The target was the ribosomal silencing factor RsfS from Flavobacteriales: MVREVVNSEILLDNIINSIQEVKADDVCTIDLRNIDNNFCSYFVICNGTSNVHVNSIVGSIQKKISKKLREKPFNTEGESNGEWVLIDYVDIIVHVFQKKMRDYYNLEELWGDASIKKISSKINNEKIKK

The starting binder was a nanobody: QVQLVESGGGMVQPGGSLRLSCAASGFLFLFAIMSWVRRAPGKGPEWVSTIISFLGNTDYADSVKGRFTISRDNAKNTLYLQMNSLKPEDTALYYCAKSEDPTSDEPAYWGQGTQVTVSS

Predicted starting complex, target first:
């Protein structure tokens, strides 16, 4: 088996899993690898319902990534207000917003040329099969 | 750690131009709110201009509007201030500043400053 050092795909999967565990809303990823002059591979965007929930999501991500992957963020910004927190894992930037701030900044529109993937927080298939 | 290093100051005659630079590190420059603040001799700090790095939106103090242009290079983590039509009143120590977080425009971090002197 080829030894795997932490790479962006493994980190991405673990970040998404930790976000789903804390029931964050409206999770999406923006794949920046096809964008000229990109500075990282992915954004992960989600929102919480309050400053407390936002900071809880942030703490859960950091705890799981440290425990599972032994990775620490290079930096975290915005925790004191809890309106928009950025977790900088260098190749992946995680954005945890309160909804009003997410709607105001609308990062998905600003990077609309990138590949955007919405991540379901619920595995239960409620849709009707044909 | 936030680090901001200003450069490009100097002496210039009235009507002249200077371009200030600020090398930034230790934070996500793309998502920062960045400002120039100046301090004239014997006076308190005066806000000059602000840019939201990822949006490119800018704002200026009335005293410099039309003469100064704030800009940034997100790839180089560098903030600029192009100063044209300089007046003796623009003489000051100019600081590059970063807000505390991505939703605040209040400066929280700044460097040592670069001196601009406008005189005959």

The site combined a hydrophobic strand surface on the target (Phe43, Trp84, Leu86, Ile93), a helical patch around Tyr105 and Leu110, and a polar stretch from Glu77 to Glu83. The nanobody's CDR1 lay on the strands, CDR2 met the helical patch, and CDR3 followed the polar stretch. Numbering is sequential along each chain and follows no antibody scheme. All structures were predicted, and the binding outcomes were computed from them, not measured. The starting design served as the first reference.

The first mutant changed leucine 28 to lysine, phenylalanine 31 to valine and proline 102 to tyrosine. All three original residues touched target Leu86, and Phe31 also lay among the target's Phe43, Trp84, His95 and Trp111. The mutant was predicted to bind far more weakly and had no reliable pose. A new charge, a lost ring or added bulk could each have spoiled this hydrophobic fit.

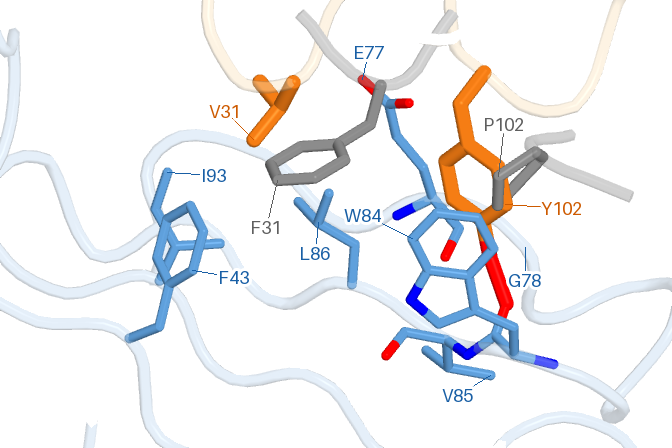
Phenylalanine 31 to valine and proline 102 to tyrosine, with old side chains gray, new ones orange, and target residues, including Phe43, Trp84 and Leu86, blue. In every panel, a dashed line is a polar contact in that particular model; the text goes by what most predictions agree on, which may be fewer bonds.

Next came isoleucine 52 to threonine and serine 104 to aspartate, at positions without steady target contacts. The modelled interaction got stronger, and this mutant became the reference. Asp104 only grazed target Asn81, and Thr52 made no lasting contact. Several contacts shifted elsewhere, but none clearly explained the gain.

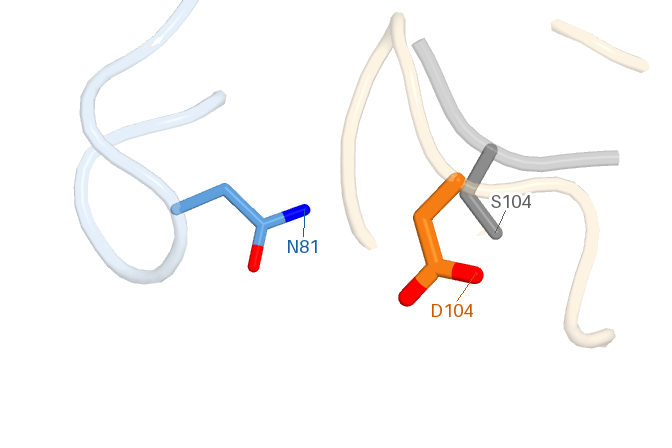
Serine 104 to aspartate beside target Asn81.

Phenylalanine 27 to methionine was paired with phenylalanine 31 to histidine. Phe27 had brushed target Glu77, while Phe31 occupied the target's aromatic cluster. The pair was predicted to diminish binding sharply, and no dependable complex emerged. The more polar histidine ring was the likelier cause, though it was not tested alone.

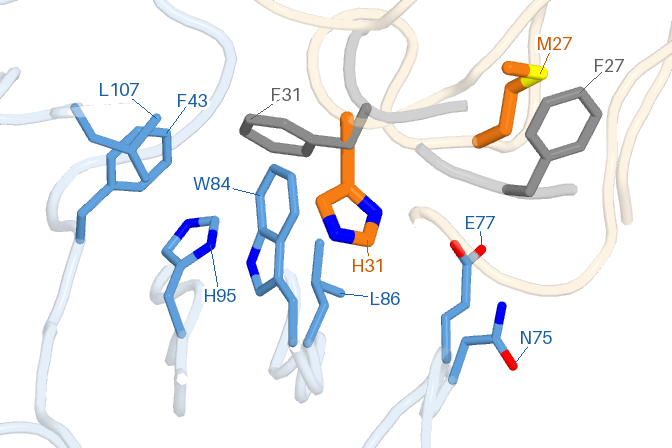
Phenylalanine 31 to histidine and phenylalanine 27 to methionine, with target Phe43, Glu77, Trp84 and His95.

Lysine 98 to asparagine and aspartate 101 to glutamine altered the polar contacts. Lys98 had formed a salt bridge with target Glu77, and Asp101 a hydrogen bond to target Ser80. The modelled interaction got much weaker, leaving the binder's placement uncertain. Neutral asparagine could not preserve the charge pair, which may have anchored CDR3.

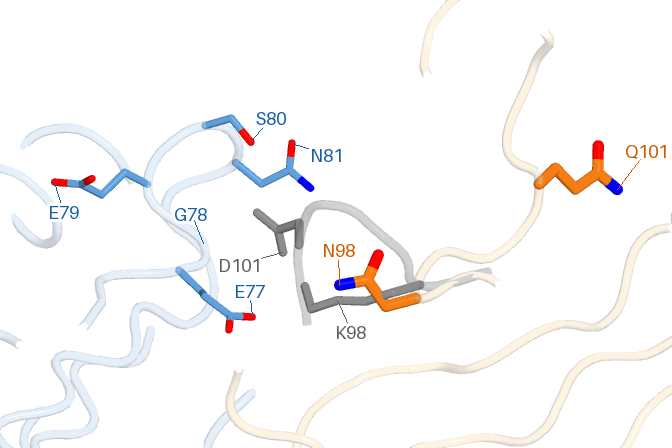
Lysine 98 to asparagine and aspartate 101 to glutamine, laid onto the reference pose beside target Glu77 to Asn81.

In CDR2, phenylalanine 54 to glycine accompanied leucine 55 to lysine. Together the old side chains covered target Tyr104, Tyr105, Leu107 and Leu110. This mutant was predicted to bind far more weakly. Neither new residue kept a steady contact, suggesting that the helical patch needed nonpolar side chains against it.

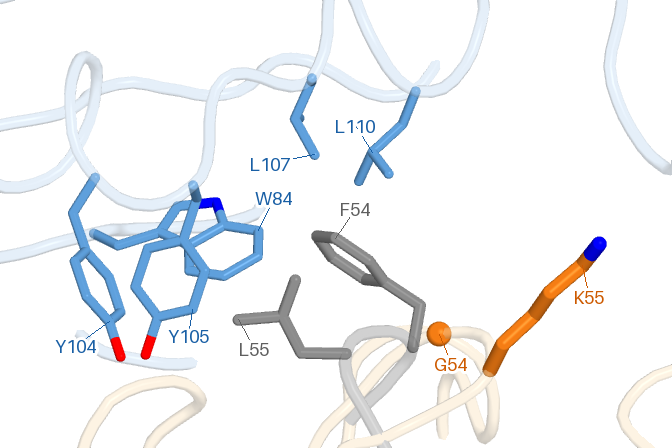
Phenylalanine 54 to glycine and leucine 55 to lysine, with target Tyr104, Tyr105, Leu107 and Leu110.

Lysine 98 to histidine and aspartate 101 to tyrosine again replaced the partners of target Glu77 and Ser80. The changes were predicted to diminish binding greatly, and no credible pose was found. Histidine, shorter than lysine and mostly uncharged, was probably a poor partner for the glutamate.

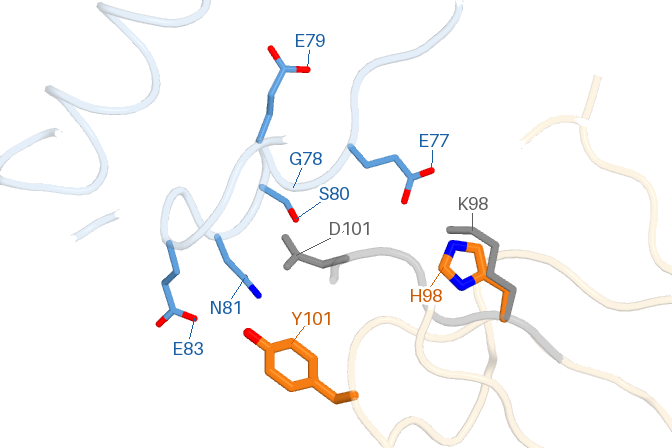
Lysine 98 to histidine and aspartate 101 to tyrosine, laid onto the reference pose near target Glu77, Ser80 and Asn81.

Another mutant combined glycine 26 to phenylalanine with aspartate 101 to tyrosine. Gly26 had skimmed target Phe74 and Asn75, while Asp101 met target Gly78, Ser80 and Asn81. The modelled interaction got weaker. Tyr101 rested on the same three residues without the hydrogen bond, and Phe26 merely brushed target Asn75. Because this loss was milder, the preceding one probably owed much to the removal of Lys98.

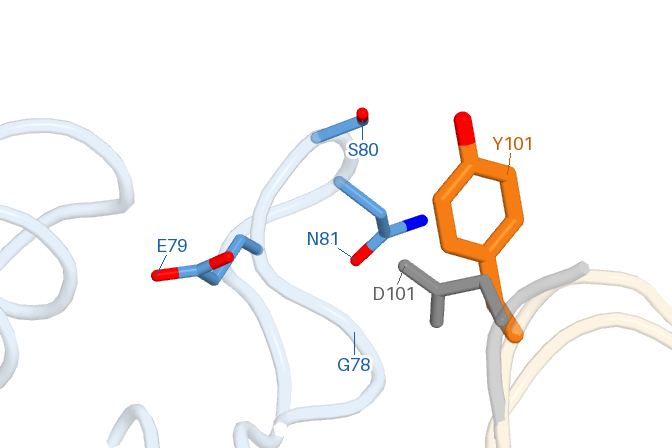
Aspartate 101 to tyrosine beside target Gly78, Ser80 and Asn81.

Aspartate 101 to threonine was then joined by proline 102 to valine. Asp101 had bonded to target Ser80, and the proline had lain against target Glu77, Gly78, Trp84 and Leu86. The mutant was predicted to bind more weakly. Thr101 retained only target Gly78, and Val102 only target Trp84. Proline's rigid ring may have both shaped the loop and filled this surface.

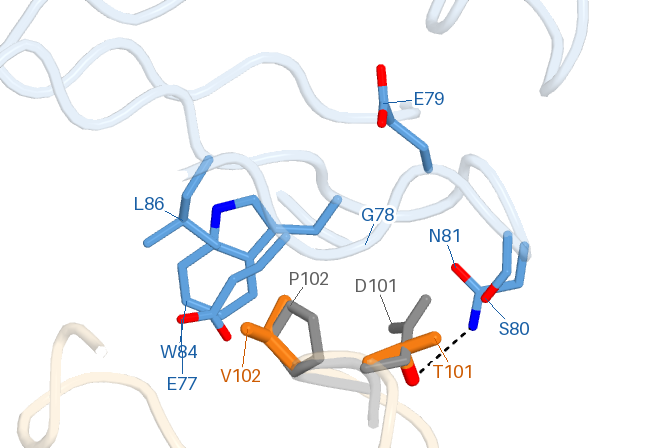
Aspartate 101 to threonine and proline 102 to valine, with target Gly78, Ser80, Trp84 and Leu86.

Leucine 30 to glutamate and threonine 103 to glutamate followed. Leu30 had touched target Phe39 and Trp111, while Thr103 hydrogen-bonded to target Glu83. The modelled interaction got far weaker, with no trustworthy pose. One carboxylate would have faced aromatic rings and the other a like charge, so either could have been responsible.

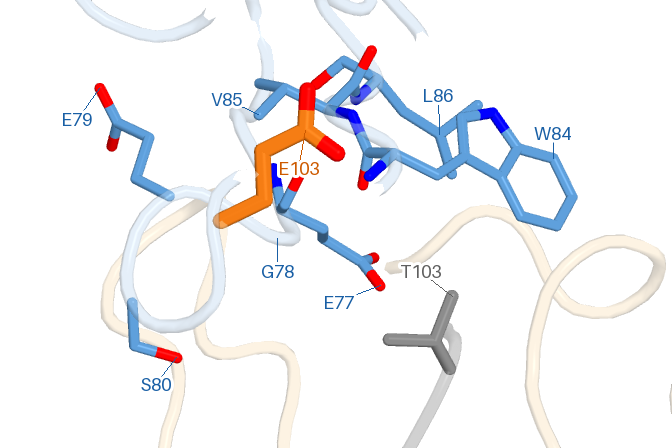
Threonine 103 to glutamate, laid onto the reference pose near target Glu77, Ser80 and Trp84.

The next mutant carried phenylalanine 27 to leucine, serine 53 to phenylalanine and lysine 98 to arginine. Phe27 and Ser53 had lightly touched target Glu77 and Tyr105, respectively, and Lys98 held the salt bridge. It was predicted to bind much more weakly and could not be placed with confidence. Arginine kept the charge, so its different shape, crowding at position 53 or altered support for CDR1 may have mattered.

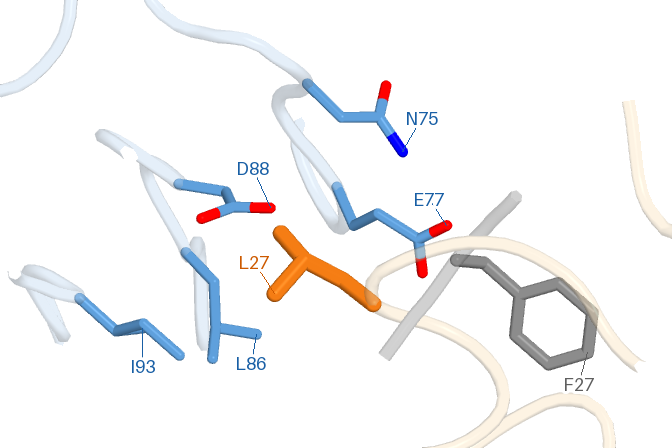
Phenylalanine 27 to leucine, with target Asn75, Glu77 and Leu86.

Phenylalanine 54 to valine came with aspartate 101 to serine. The ring had rested on target Tyr105, Leu107 and Leu110, and the aspartate had bonded to target Ser80. These changes were predicted to boost binding and were carried into the reference. Val54 contacted target Trp84, Leu107 and Leu110, while Ser101 and Thr103 both gained hydrogen bonds to target Asn81. A smaller hydrophobe apparently sufficed, and shedding a negative charge beside an acidic loop may have helped.

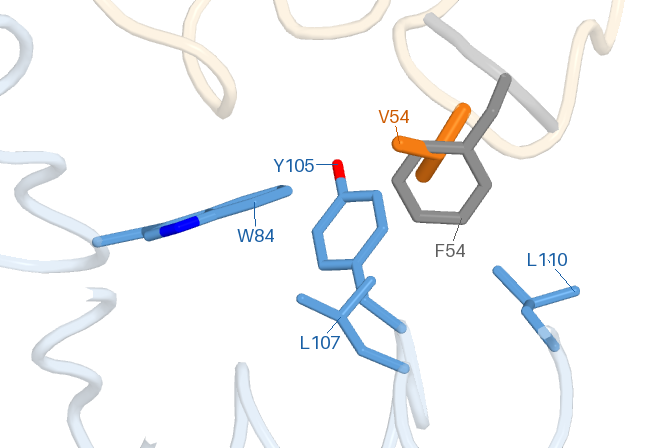
Phenylalanine 54 to valine among target Trp84, Tyr105, Leu107 and Leu110.

Leucine 55 to phenylalanine, asparagine 57 to threonine and serine 99 to alanine were made together. Leu55 lay on target Tyr104, Tyr105 and Leu110, Asn57 grazed the first of these, and Ser99 had no steady partner. The modelled interaction got stronger, giving a new reference. Phe55 kept the same three partners, while Thr57 and Ala99 had none. Binder Glu100 gained a hydrogen bond to the backbone of target Glu79. Aromatic packing against the tyrosines was a plausible contributor, but no change was isolated.

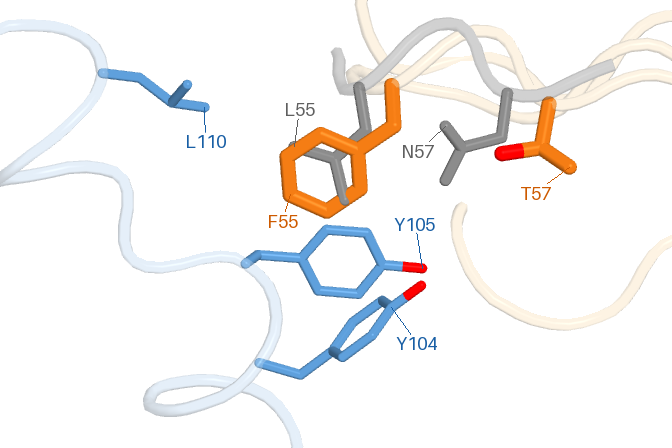
Leucine 55 to phenylalanine and asparagine 57 to threonine, with target Tyr104, Tyr105 and Leu110.

In CDR1, leucine 28 to glutamine accompanied phenylalanine 31 to aspartate. Leu28 had contacted target Phe39 and Ile93, beside Phe31 in the aromatic cluster. The pair was predicted to diminish binding severely, and no reliable pose remained. Burying an amide and a carboxylate on this largely nonpolar surface was probably too costly.

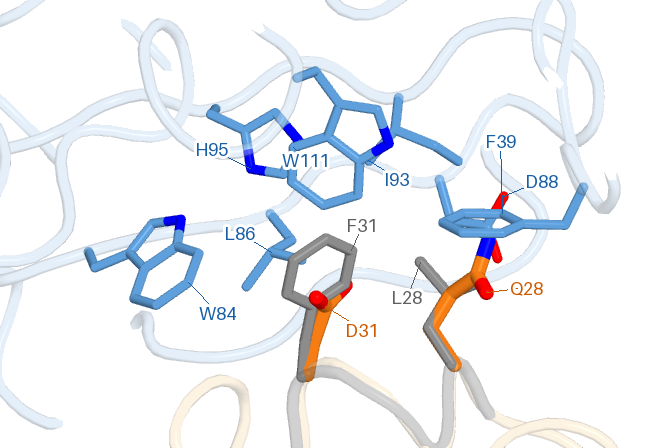
Leucine 28 to glutamine and phenylalanine 31 to aspartate, laid onto the reference pose near target Phe39, Trp84, Ile93 and Trp111.

Leucine 28 to isoleucine, valine 54 to serine and threonine 103 to valine spanned all three loops. Leu28 had touched target Phe39 and Ile93, Val54 now lay on target Trp84 and Tyr105, and Thr103 bonded to target Asn81 and Glu83. The mutant was predicted to bind far more weakly. Ile28 gained contacts, but Ser54 only skimmed target Leu110, and Val103 kept the packing without either hydrogen bond. The losses at positions 54 and 103 seemed the likelier causes.

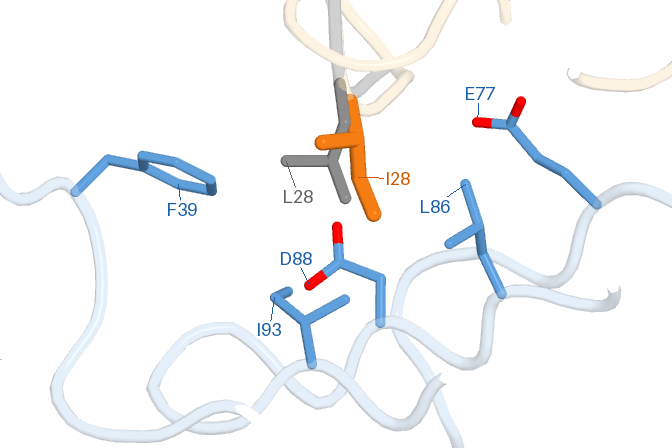
Leucine 28 to isoleucine, with target Phe39, Glu77, Leu86, Asp88 and Ile93.

Glycine 26 to tryptophan was paired with aspartate 105 to glycine. Gly26 had scarcely reached target Phe74, and binder Asp105 had no steady contact. This mutant was predicted to bind more tightly and became the reference. Trp26 settled against target Phe74, plausibly extending the interface, although Gly105, still without a partner, could have helped indirectly.

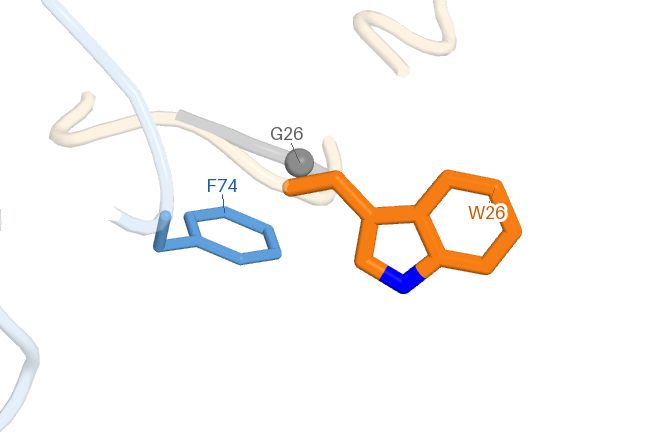
Glycine 26 to tryptophan beside target Phe74.

That mutant was the best overall, with a confidently modelled interface and far tighter predicted binding than the start: QVQLVESGGGMVQPGGSLRLSCAASWFLFLFAIMSWVRRAPGKGPEWVSTITSVFGTTDYADSVKGRFTISRDNAKNTLYLQMNSLKPEDTALYYCAKAESPTDGEPAYWGQGTQVTVSS

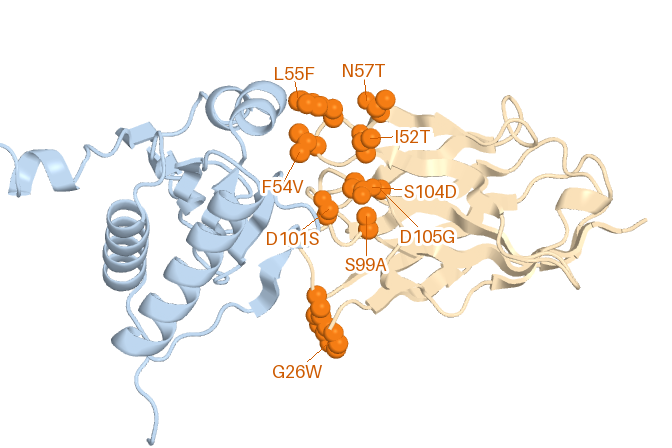
The final complex, with the target pale blue, the binder pale orange and side chains that differ from the start as orange spheres.

Against this target, the predictions favored a hydrophobic core with precise polar contacts beside it. On the binder, that meant Phe31 in the aromatic cluster, flanked by nonpolar Leu28 and Leu30, with Trp26 reaching target Phe74. The helical patch suited hydrophobes at positions 54 and 55, such as valine and phenylalanine. In CDR3, the favored arrangement had Lys98 paired with target Glu77, Glu100 bonded to the target's loop backbone, Pro102 on the strands, and small hydroxyl side chains at 101 and 103. Mutants that put polar or charged residues at 28, 30, 31, 54 or 55, or replaced Lys98, Pro102 or Thr103, were all predicted to bind more weakly, although each of those changes was tested only alongside others.